# Reading an antibody interface on an ABM domain

The starting design is an antibody Fv set against a mostly helical surface of an ABM domain-containing protein from Rhodospirillales. Structures and changes in binding all come from computation, not experiment.

Target sequence: MQTTTPTGTLAFTVTWEAKPGEVPALTEIVRRFLPLARQESGTQLLTVQQDAADPGKFLFYEIFDDEAAFAAHQEMPHFRELILEQALPRLLKRERTRYTPL

Starting design: VH: EVQLVESGGGLVQPGGSLRLSCSASGFTFSDNTMHWVRQVPGKGLVWISFTFDFLDDTAYADSVRGRFIISRDNAKNTLYLEMNNLRGEDTAVYYCARITWASADWGQGTLVTVSS VL: DIQLTQSPDSLAVSLGERATINCKSSQSLYNEDVDDNFLNWYQQRPGQPPRLLIHWASRRASGVPDRFSGSGFGTDFTLTITSLQAEDVAIYYCQQFKGLKRTFGQGTKLEIK

The two are predicted to dock like this:
């Protein structure tokens, strides 16, 4: 089977560090968010892992079709409600890093 | 159209209790964080409590913590505020509100007067 | 908690003139993912509930006249009312929605003079 690197594809990691006591709430937020985000037509991949030694550290790996798909993702009600309104105030640290898919 | 209607205000003696209700319509009540905000006559707006049912999350301003209890009944689309051990400084108009990334909606308010 | 401080506490402005109200936040209200600020402005006329004027620092709410505008970034925000009308006599509040608690500025009373 032959594959090629998609042109215009966006890849990101996002890391979270939870405030004390917020891991249960953040875990519930992620569990609700993931199926909604994965149904967006422009989402190719969205996975989330907790650090094996520290469940307060989350790693997201995300792939979107293009810039327009990523912009649309940030406009979704579930992104604004669950990530911006609910998750962000429960975090000590959040960092997004862009990557070039190979 | 979003509508929020508060009720249950009135005159109560210090140390007494009162329960406020807020009837909600025009949005999916169970999906939304709901707030109580109060305003002492002639003074500014002060946030006092929220509840978010999905996470079973509640919070209170320090001035009411331990005395006020926010709750909701999603089947009735109704938000509640149980106010106990009331003090003179709790005299205010109480508003329920939905303040989100998309909109801010307020009820008309209900007056609570705490007086000997 | 995020604290908001308005200035001035009150002002009097002649009909048809410009009023400027400032709001300062104890923490940045900016979010780079959406490139926007978590700040609202309200108008409250005597005996009425608050009315949303400006959402996201600069977006006029539905039905709000063009003479109302909001600006600012991070910790410093401004509500501007041009061509002041008699109906604009009210108390104006800024309010943040970055934190889960929806805190308010102390209010600014606007009068016609």
């Amino acid at each position: 089977m032959q594959t090629t690197t998609p042109t215009g594809t966006l890849a990101f990691t996002v890391t979270w560090e939870a405030k004390p006591g917020e891991v249960p709430a953040l875990t519930e937020i992620v569990r609700r968010f993931l199926p909604l985000a994965r149904q967006e037509s422009g989402t190719q991949l969205l996975t989330v892992q907790q650090d094996a030694a520290d469940p307060g550290k989350f790693l997201f790996y995300e792939i979107f079709d293009d810039e327009a798909a990523f912009a649309a993702h940030q406009e979704m009600p579930h992104f604004r409600e669950l990530i911006l309104e609910q998750a962000l105030p429960r975090l000590l640290k959040r960092e997004r890093t862009r990557y070039t898919p190979l | 159209e979003v509508q929020l209607v508060e009720s249950g205000g009135g005159l109560v003696q210090p140390g007494g209790s009162l329960r406020l209700s807020c009837s909600a319509s025009g949005f999916t009540f169970s999906d939304n964080t709901m707030h109580w905000v109060r305003q002492v006559p002639g003074k500014g707006l002060v946030w006092i409590s929220f509840t978010f049912d999905f996470l079973d999350d509640t919070a209170y301003a320090d001035s009411v913590r331990g005395r006020f209890i926010i709750s909701r009944d999603n089947a009735k689309n109704t938000l509640y505020l149980e106010m106990n051990n009331l003090r003179g400084e709790d005299t205010a108009v109480y508003y329920c509100a939905r303040i989100t990334w998309a909109s801010a909606d307020w009820g008309q308010g209900t007056l609570v007067t705490v007086s000997s | 908690d995020i604290q908001l401080t308005q200035s001035p506490d009150s002002l009097a402005v002649s009909l048809g003139e410009r009023a400027t109200i400032n709001c300062k936040s104890s923490q940045s209200l900016y979010n780079e993912d959406v490139d926007d600020n978590f700040l609202n402005w309200y108008q409250q006329r005597p005996g009425q509930p608050p009315r949303l004027l400006i959402h996201w620092a600069s977006r006029r709410a539905s039905g709000v006249p063009d003479r109302f505008s909001g600006s600012g970034f991070g910790t410093d925000f401004t509500l501007t009312i041009t061509s002041l009308q008699a109906e604009d006599v009210a108390i104006y509040y800024c309010q943040q929605f970055k934190g889960l608690k929806r805190t308010f500025g102390q209010g600014t009373k606007l009068e016609i003079k």

Numbering runs sequentially along each chain, without an antibody scheme. In CDR-H2, heavy-chain Phe54 and Leu55 lie on the target helix spanning Ala25 to Arg32, Phe52 rests on target Gln86, and Asp57 pairs with target Arg90. Heavy-chain Trp101, in CDR-H3, meets target Arg80 and Glu85. Light-chain Val34 and Phe38 cover target Leu84, while Leu100 lies against target Gln86 and Pro89. Light-chain Asp33 forms salt bridges with target Arg94 and Arg96, and light-chain Arg102 with target Glu85.

Each step is made from, and compared with, the current lead, the best design so far.

## CDR-H2 and CDR-L3

Q: What follows from heavy-chain D57E with light-chain K98S/L100R?

A: Predicted binding is far weaker, and the starting design stays. No reliable pose emerges. Heavy-chain Asp57 had paired with target Arg90, and light-chain Leu100 had covered target Gln86 and Pro89. An arginine so near Arg90 may be repelled, but the substitutions cannot be separated.

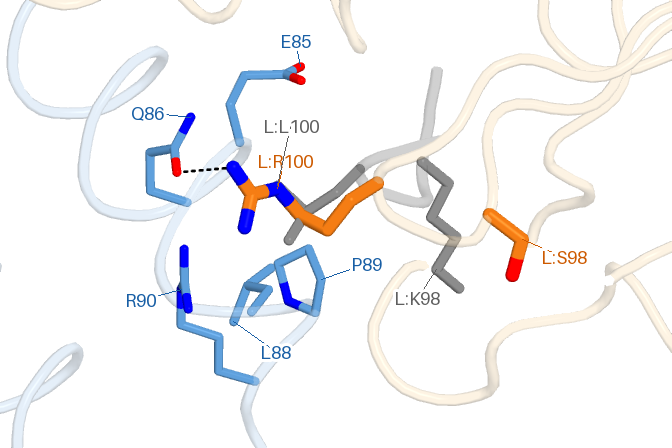
Light-chain K98S/L100R near target Gln86, Pro89 and Arg90, with old side chains gray, new ones orange and target residues blue. In every panel, a dashed line is a polar contact in that particular model; the text goes by what most predictions agree on, which may be fewer bonds.

Q: What does heavy-chain F52D do alone?

A: It is predicted to strengthen binding and becomes the current lead. The aspartate gives up the ring's contact with target Gln86, but heavy-chain Leu55 now reaches that glutamine and light-chain Leu100 reaches target Arg90. The benefit may come from these neighbours settling differently.

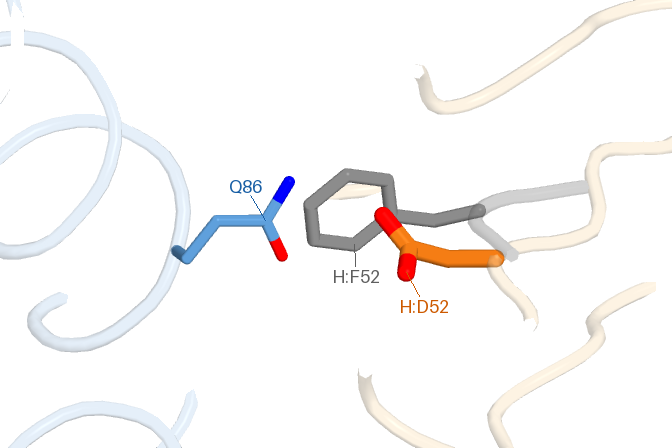
Heavy-chain F52D beside target Gln86.

Q: How does heavy-chain D52H/F54P/L55F fare?

A: Predicted affinity is much lower, with no dependable pose. Heavy-chain Phe54 had lain on target Glu28 and Arg32, and Leu55 on target Ile29 and Gln86. Proline removes a broad ring and restricts the backbone, which could distort the loop, though either accompanying substitution may contribute.

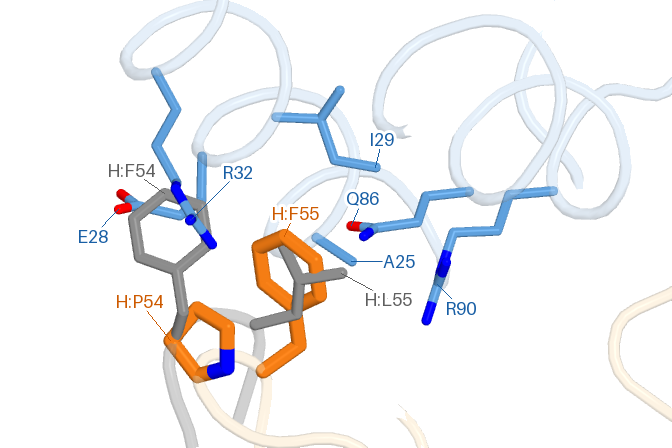
Heavy-chain F54P/L55F by target Glu28, Ile29, Arg32 and Gln86.

## The loops facing target residues 74 to 90

Q: What happens with light-chain V34L/G99D/R102K?

A: Predicted binding weakens sharply, and the model cannot place the antibody with confidence. Light-chain Val34 had sat against target Gln74 and Leu84, Gly99 had grazed target Pro89, and Arg102 had paired with target Glu85. Lysine keeps the charge with different geometry, but this step singles out no cause.

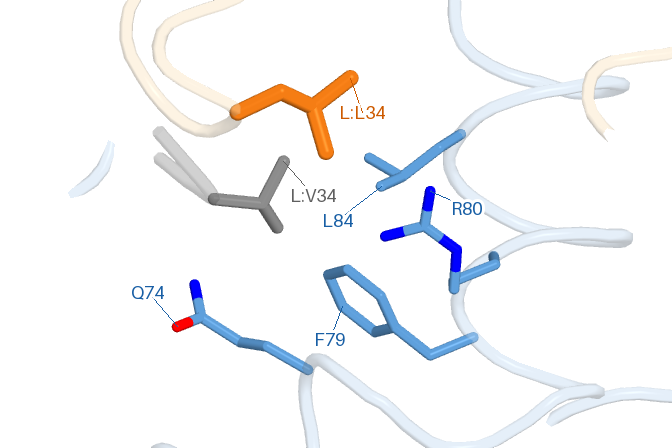
Light-chain V34L among target Gln74, Phe79, Arg80 and Leu84.

Q: Where does heavy-chain D56N/T58S/W101Y leave the design?

A: Predicted affinity is higher, and all three substitutions are kept. Heavy-chain Tyr101 covers target Pro77, Arg80 and Glu81 as tryptophan did, and retains the backbone hydrogen bond to target Glu85. The other two positions make no lasting contact before or after, so the contacts leave the gain unexplained.

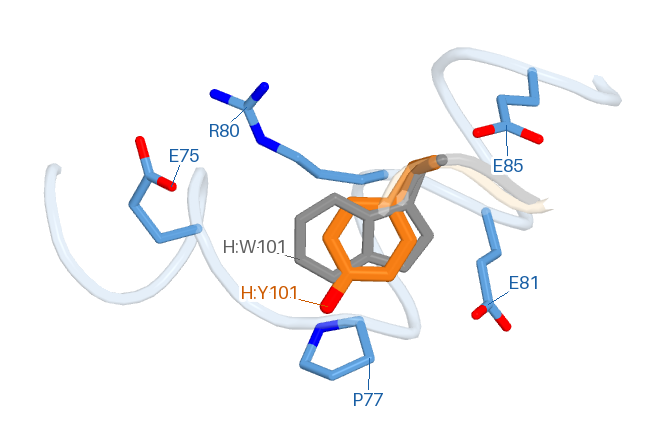
Heavy-chain W101Y against target Pro77, Arg80, Glu81 and Glu85.

Q: What is the effect of light-chain G99Y?

A: Predicted binding is far weaker. The glycine only brushed target Pro89, yet tyrosine there leaves no trustworthy pose. A large ring may crowd this part of CDR-L3.

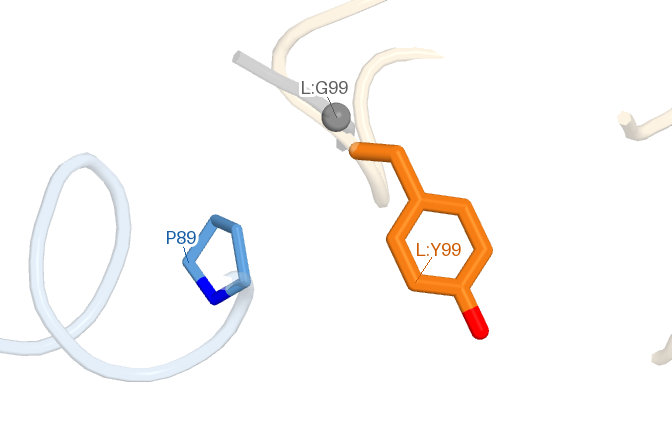
Light-chain G99Y next to target Pro89.

Q: What comes of heavy-chain D52F/D53N with light-chain G99D?

A: The combination is predicted to strengthen binding and becomes the current lead. Restored heavy-chain Phe52 rests on target Gln86, Asn53 grazes target Arg32, and light-chain Asp99 has no lasting contact. Heavy-chain Thr33 and Leu55 let go of Gln86, and the backbone hydrogen bond from heavy-chain Tyr101 moves from target Glu85 to Glu81. Since removing Phe52 helped earlier, its value may depend on its surroundings.

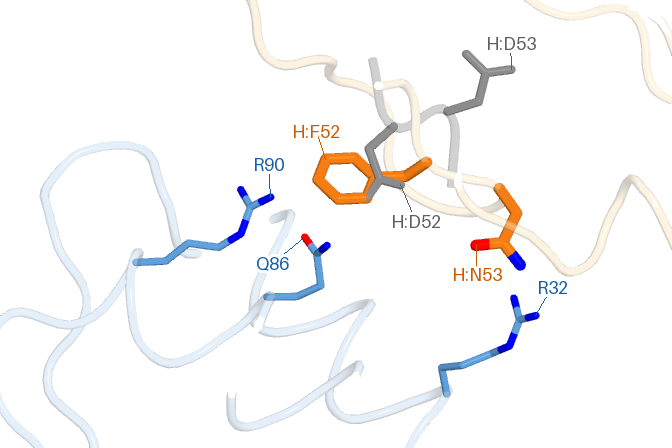
Heavy-chain D52F/D53N near target Arg32, Gln86 and Arg90.

Q: How about heavy-chain D57E with light-chain D33S/F97D?

A: Predicted affinity falls steeply, and no convincing pose remains. Serine cannot reproduce the salt bridge from light-chain Asp33 to target Arg94. Replacing light-chain Phe97 puts an acid where a ring lay on target Glu85, inviting repulsion, while the heavy-chain partner of target Arg90 grows longer. Any of these could matter.

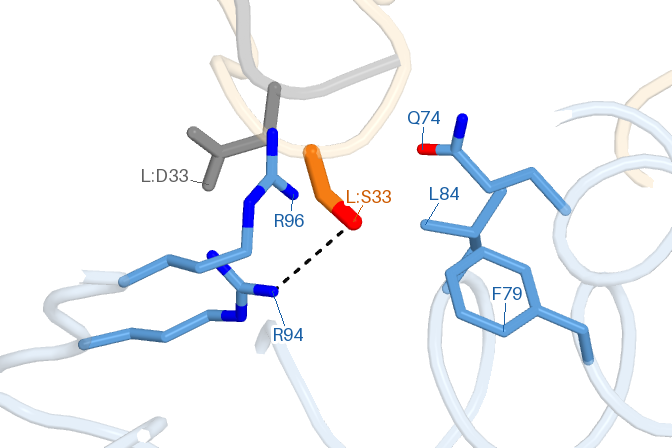
Light-chain D33S near target Gln74, Arg94 and Arg96.

Q: What does heavy-chain Y101K do?

A: It is predicted to weaken binding greatly, leaving the pose uncertain. Lysine might seem a match for target Glu81, but the tyrosine also covered target Pro77 and Arg80. A flexible, positive side chain probably replaces that flat surface poorly and may be repelled by the arginine.

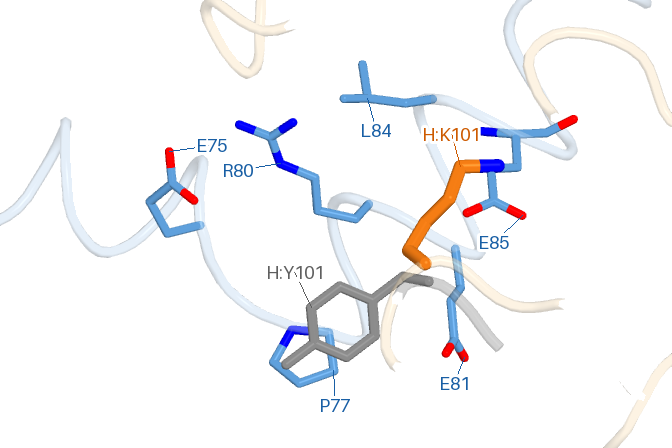
Heavy-chain Y101K laid onto the earlier design's pose, by target Pro77, Arg80 and Glu81.

## The target's Ala25 helix and Arg80 patch

Q: What results from heavy-chain L55W?

A: Predicted binding is weaker. Leucine lay on target Ala25 and Glu28, whereas tryptophan sits on Pro24 and Ala25, and light-chain Arg102 loses its salt bridge to target Glu85. The bulkier ring seems to fit this stretch of helix less well.

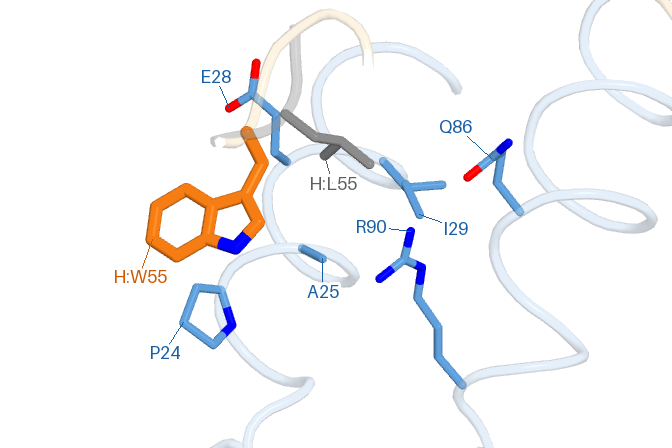
Heavy-chain L55W along target Pro24, Ala25, Glu28 and Ile29.

Q: And heavy-chain L55I?

A: Predicted affinity is essentially unchanged, so the current lead keeps leucine. Isoleucine holds no lasting contact with the target, which suggests that leucine's contacts with target Ala25 and Glu28 contribute little.

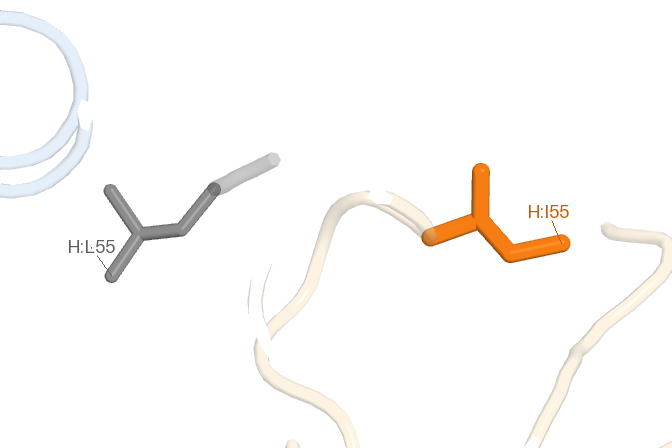
Heavy-chain L55I with the old binder laid onto the new pose, and no target residue close enough to be drawn.

Q: How does heavy-chain F50N/Y101V with light-chain D36Y compare?

A: Predicted affinity is lower. Heavy-chain Val101 touches target Arg80 and Glu85 but misses Pro77 and Glu81, and Asn50 loses a faint contact with target Gln86. Light-chain Tyr36 trades a salt bridge to target Arg80 for packing on Leu84 and a hydrogen bond to the Gln74 backbone. Light-chain Val34 also leaves target Gln74, and Phe97 leaves target Glu85. The new contacts apparently fail to repay the losses.

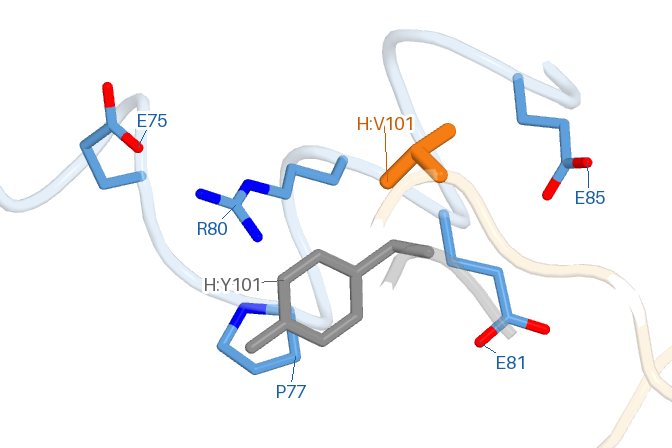
Heavy-chain Y101V near target Pro77, Arg80, Glu81 and Glu85.

## Around target Leu84 and Pro89

Q: What does light-chain V34L do by itself?

A: Predicted binding is much weaker. Leucine touches target Gln74, Phe79 and Leu84 just as valine did, so the contacts offer no explanation. The site may be too snug for an extra carbon.

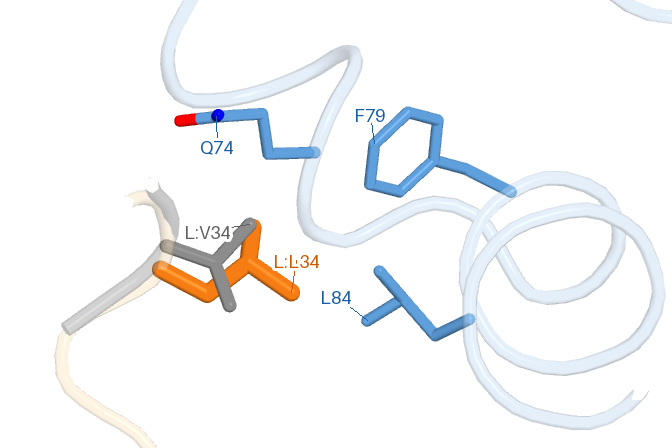
Light-chain V34L against target Gln74, Phe79 and Leu84.

Q: What follows from heavy-chain F52H/Y101R with light-chain R102T?

A: These substitutions are predicted to weaken binding severely, and no credible pose is found. They replace the ring on target Gln86, remove the salt bridge to target Glu85 and put a positive charge beside target Arg80. That last change echoes heavy-chain Y101K, but is not isolated here.

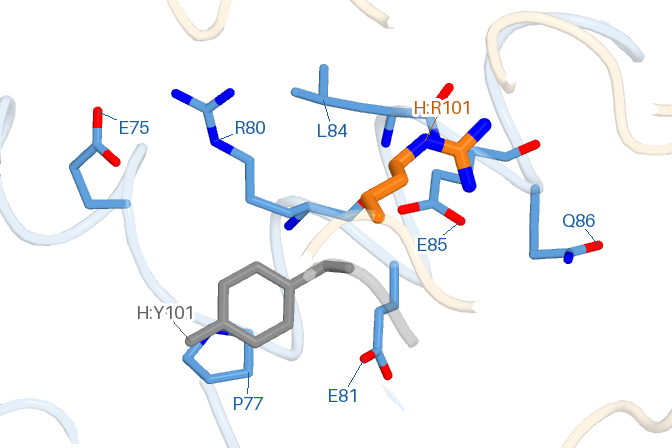
Heavy-chain Y101R laid onto the earlier design's pose, by target Pro77, Arg80, Glu81 and Glu85.

Q: What is the outcome of light-chain L100V?

A: Predicted affinity is far lower. The shorter valine keeps target Pro89 but no longer reaches Arg90. Heavy-chain Thr33 regains a hydrogen bond to target Gln86, yet leucine's nonpolar reach appears to matter more.

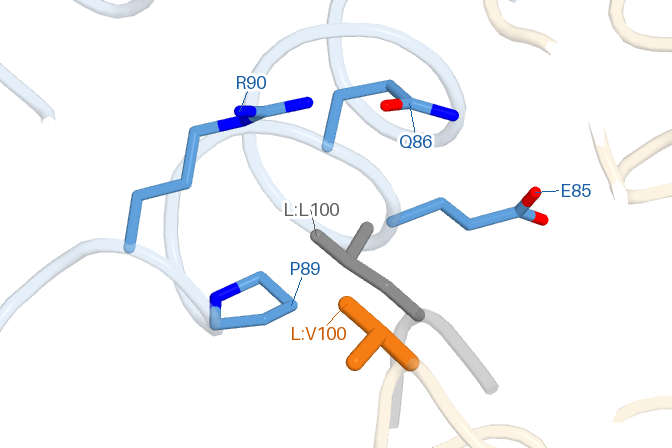
Light-chain L100V beside target Gln86, Pro89 and Arg90.

Q: What happens with heavy-chain D31K/Y101W and light-chain V34I?

A: Predicted binding drops a long way. Reversing the charge of heavy-chain Asp31 removes its salt bridge to target Arg32. Heavy-chain Trp101 keeps target Pro77 and Arg80 but loses Glu81, which now hydrogen-bonds to heavy-chain Thr33. Light-chain Ile34 keeps valine's contacts while adding a carbon, as leucine did. The cost cannot be assigned to one substitution.

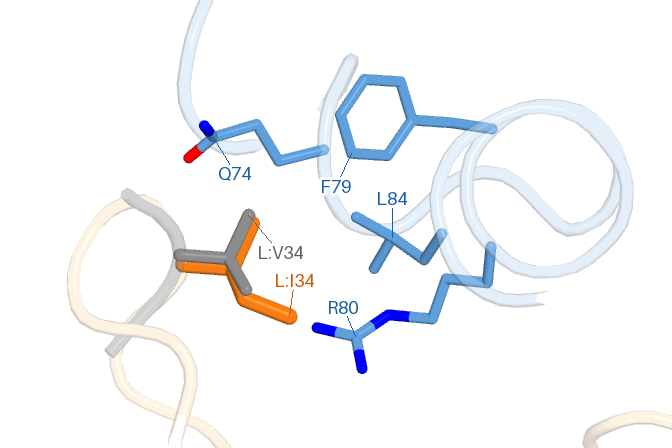
Light-chain V34I among target Gln74, Phe79, Arg80 and Leu84.

Q: How does heavy-chain L55I/A102N with light-chain F38Y fare?

A: Predicted binding is stronger, making this the current lead. Light-chain Tyr38 still covers target Leu84 and adds a hydrogen bond to its backbone. Light-chain Trp56 gains target Glu85 as Arg102 loses its salt bridge there. Heavy-chain Ile55 lies on target Ala25 and Glu28, while Asn102 makes no lasting contact. With L55I neutral alone, the new hydroxyl is a plausible but unproven source of the gain.

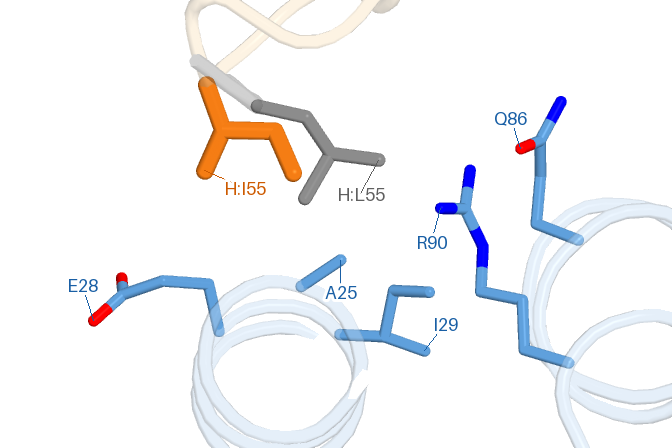
Heavy-chain L55I by target Ala25, Glu28 and Ile29.

Q: What comes of heavy-chain D57E/Y101L with light-chain Y38F?

A: Predicted affinity is much lower, and the antibody shifts position. Heavy-chain Glu57 still pairs with target Arg90, but Leu101 meets target Arg80 and Leu84, leaving Pro77 and Glu81. Light-chain Phe38 loses the hydrogen bond and only skims Leu84, and light-chain Asp36 parts from Arg80. New polar contacts, including the restored bridge from light-chain Arg102 to target Glu85, seem not to compensate.

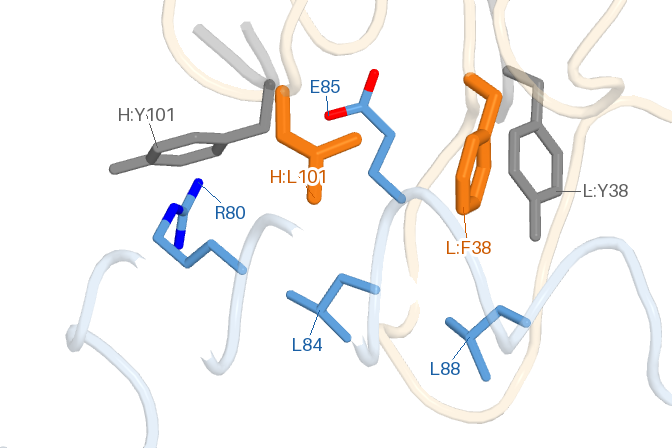
Heavy-chain Y101L and light-chain Y38F near target Arg80, Leu84, Glu85 and Leu88, with the old binder laid onto the new pose.

## What the target asks of a binder

The best design carries heavy-chain D53N/L55I/D56N/T58S/W101Y/A102N and light-chain F38Y/G99D. Its predicted binding is far stronger than that of the starting design, and its interface is modelled with confidence.

Final design: VH: EVQLVESGGGLVQPGGSLRLSCSASGFTFSDNTMHWVRQVPGKGLVWISFTFNFINDSAYADSVRGRFIISRDNAKNTLYLEMNNLRGEDTAVYYCARITYNSADWGQGTLVTVSS VL: DIQLTQSPDSLAVSLGERATINCKSSQSLYNEDVDDNYLNWYQQRPGQPPRLLIHWASRRASGVPDRFSGSGFGTDFTLTITSLQAEDVAIYYCQQFKDLKRTFGQGTKLEIK

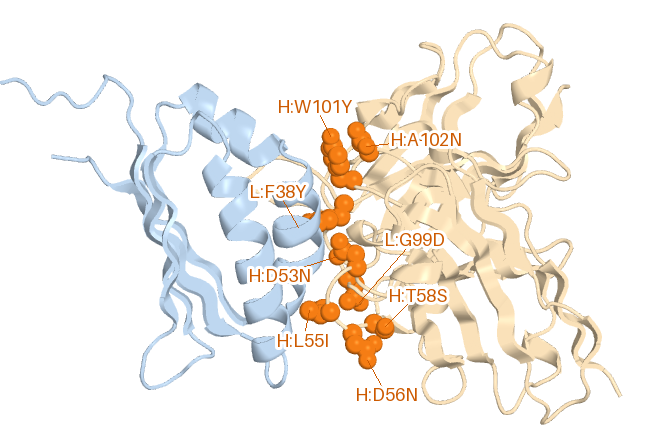
The whole final complex, with the target pale blue, the binder pale orange and side chains that differ from the start as orange spheres.

The predictions favor an aromatic ring, preferably tyrosine, at heavy-chain 101 over target Pro77, Arg80 and Glu81. Around target Leu84 they favor valine at light-chain 34 and, less certainly, tyrosine at light-chain 38. Light-chain 100 suits leucine, long enough to span target Pro89 and Arg90. Heavy-chain Phe52 and Phe54 cover target Ile29, Arg32, Leu82 and Gln86, although aspartate at 52 did better in one setting. Heavy-chain 55 accepts leucine or isoleucine.

Aspartates at heavy-chain 57 and light-chain 33 and 36 meet target Arg90, Arg94 and Arg80, respectively. They look worth keeping, though none was changed alone.

The predictions argue against a positive charge at heavy-chain 101, bulky rings at heavy-chain 55 or light-chain 99, a larger side chain at light-chain 34 and a shorter one at light-chain 100. At those last two positions, a difference of one carbon is enough to lower predicted affinity sharply.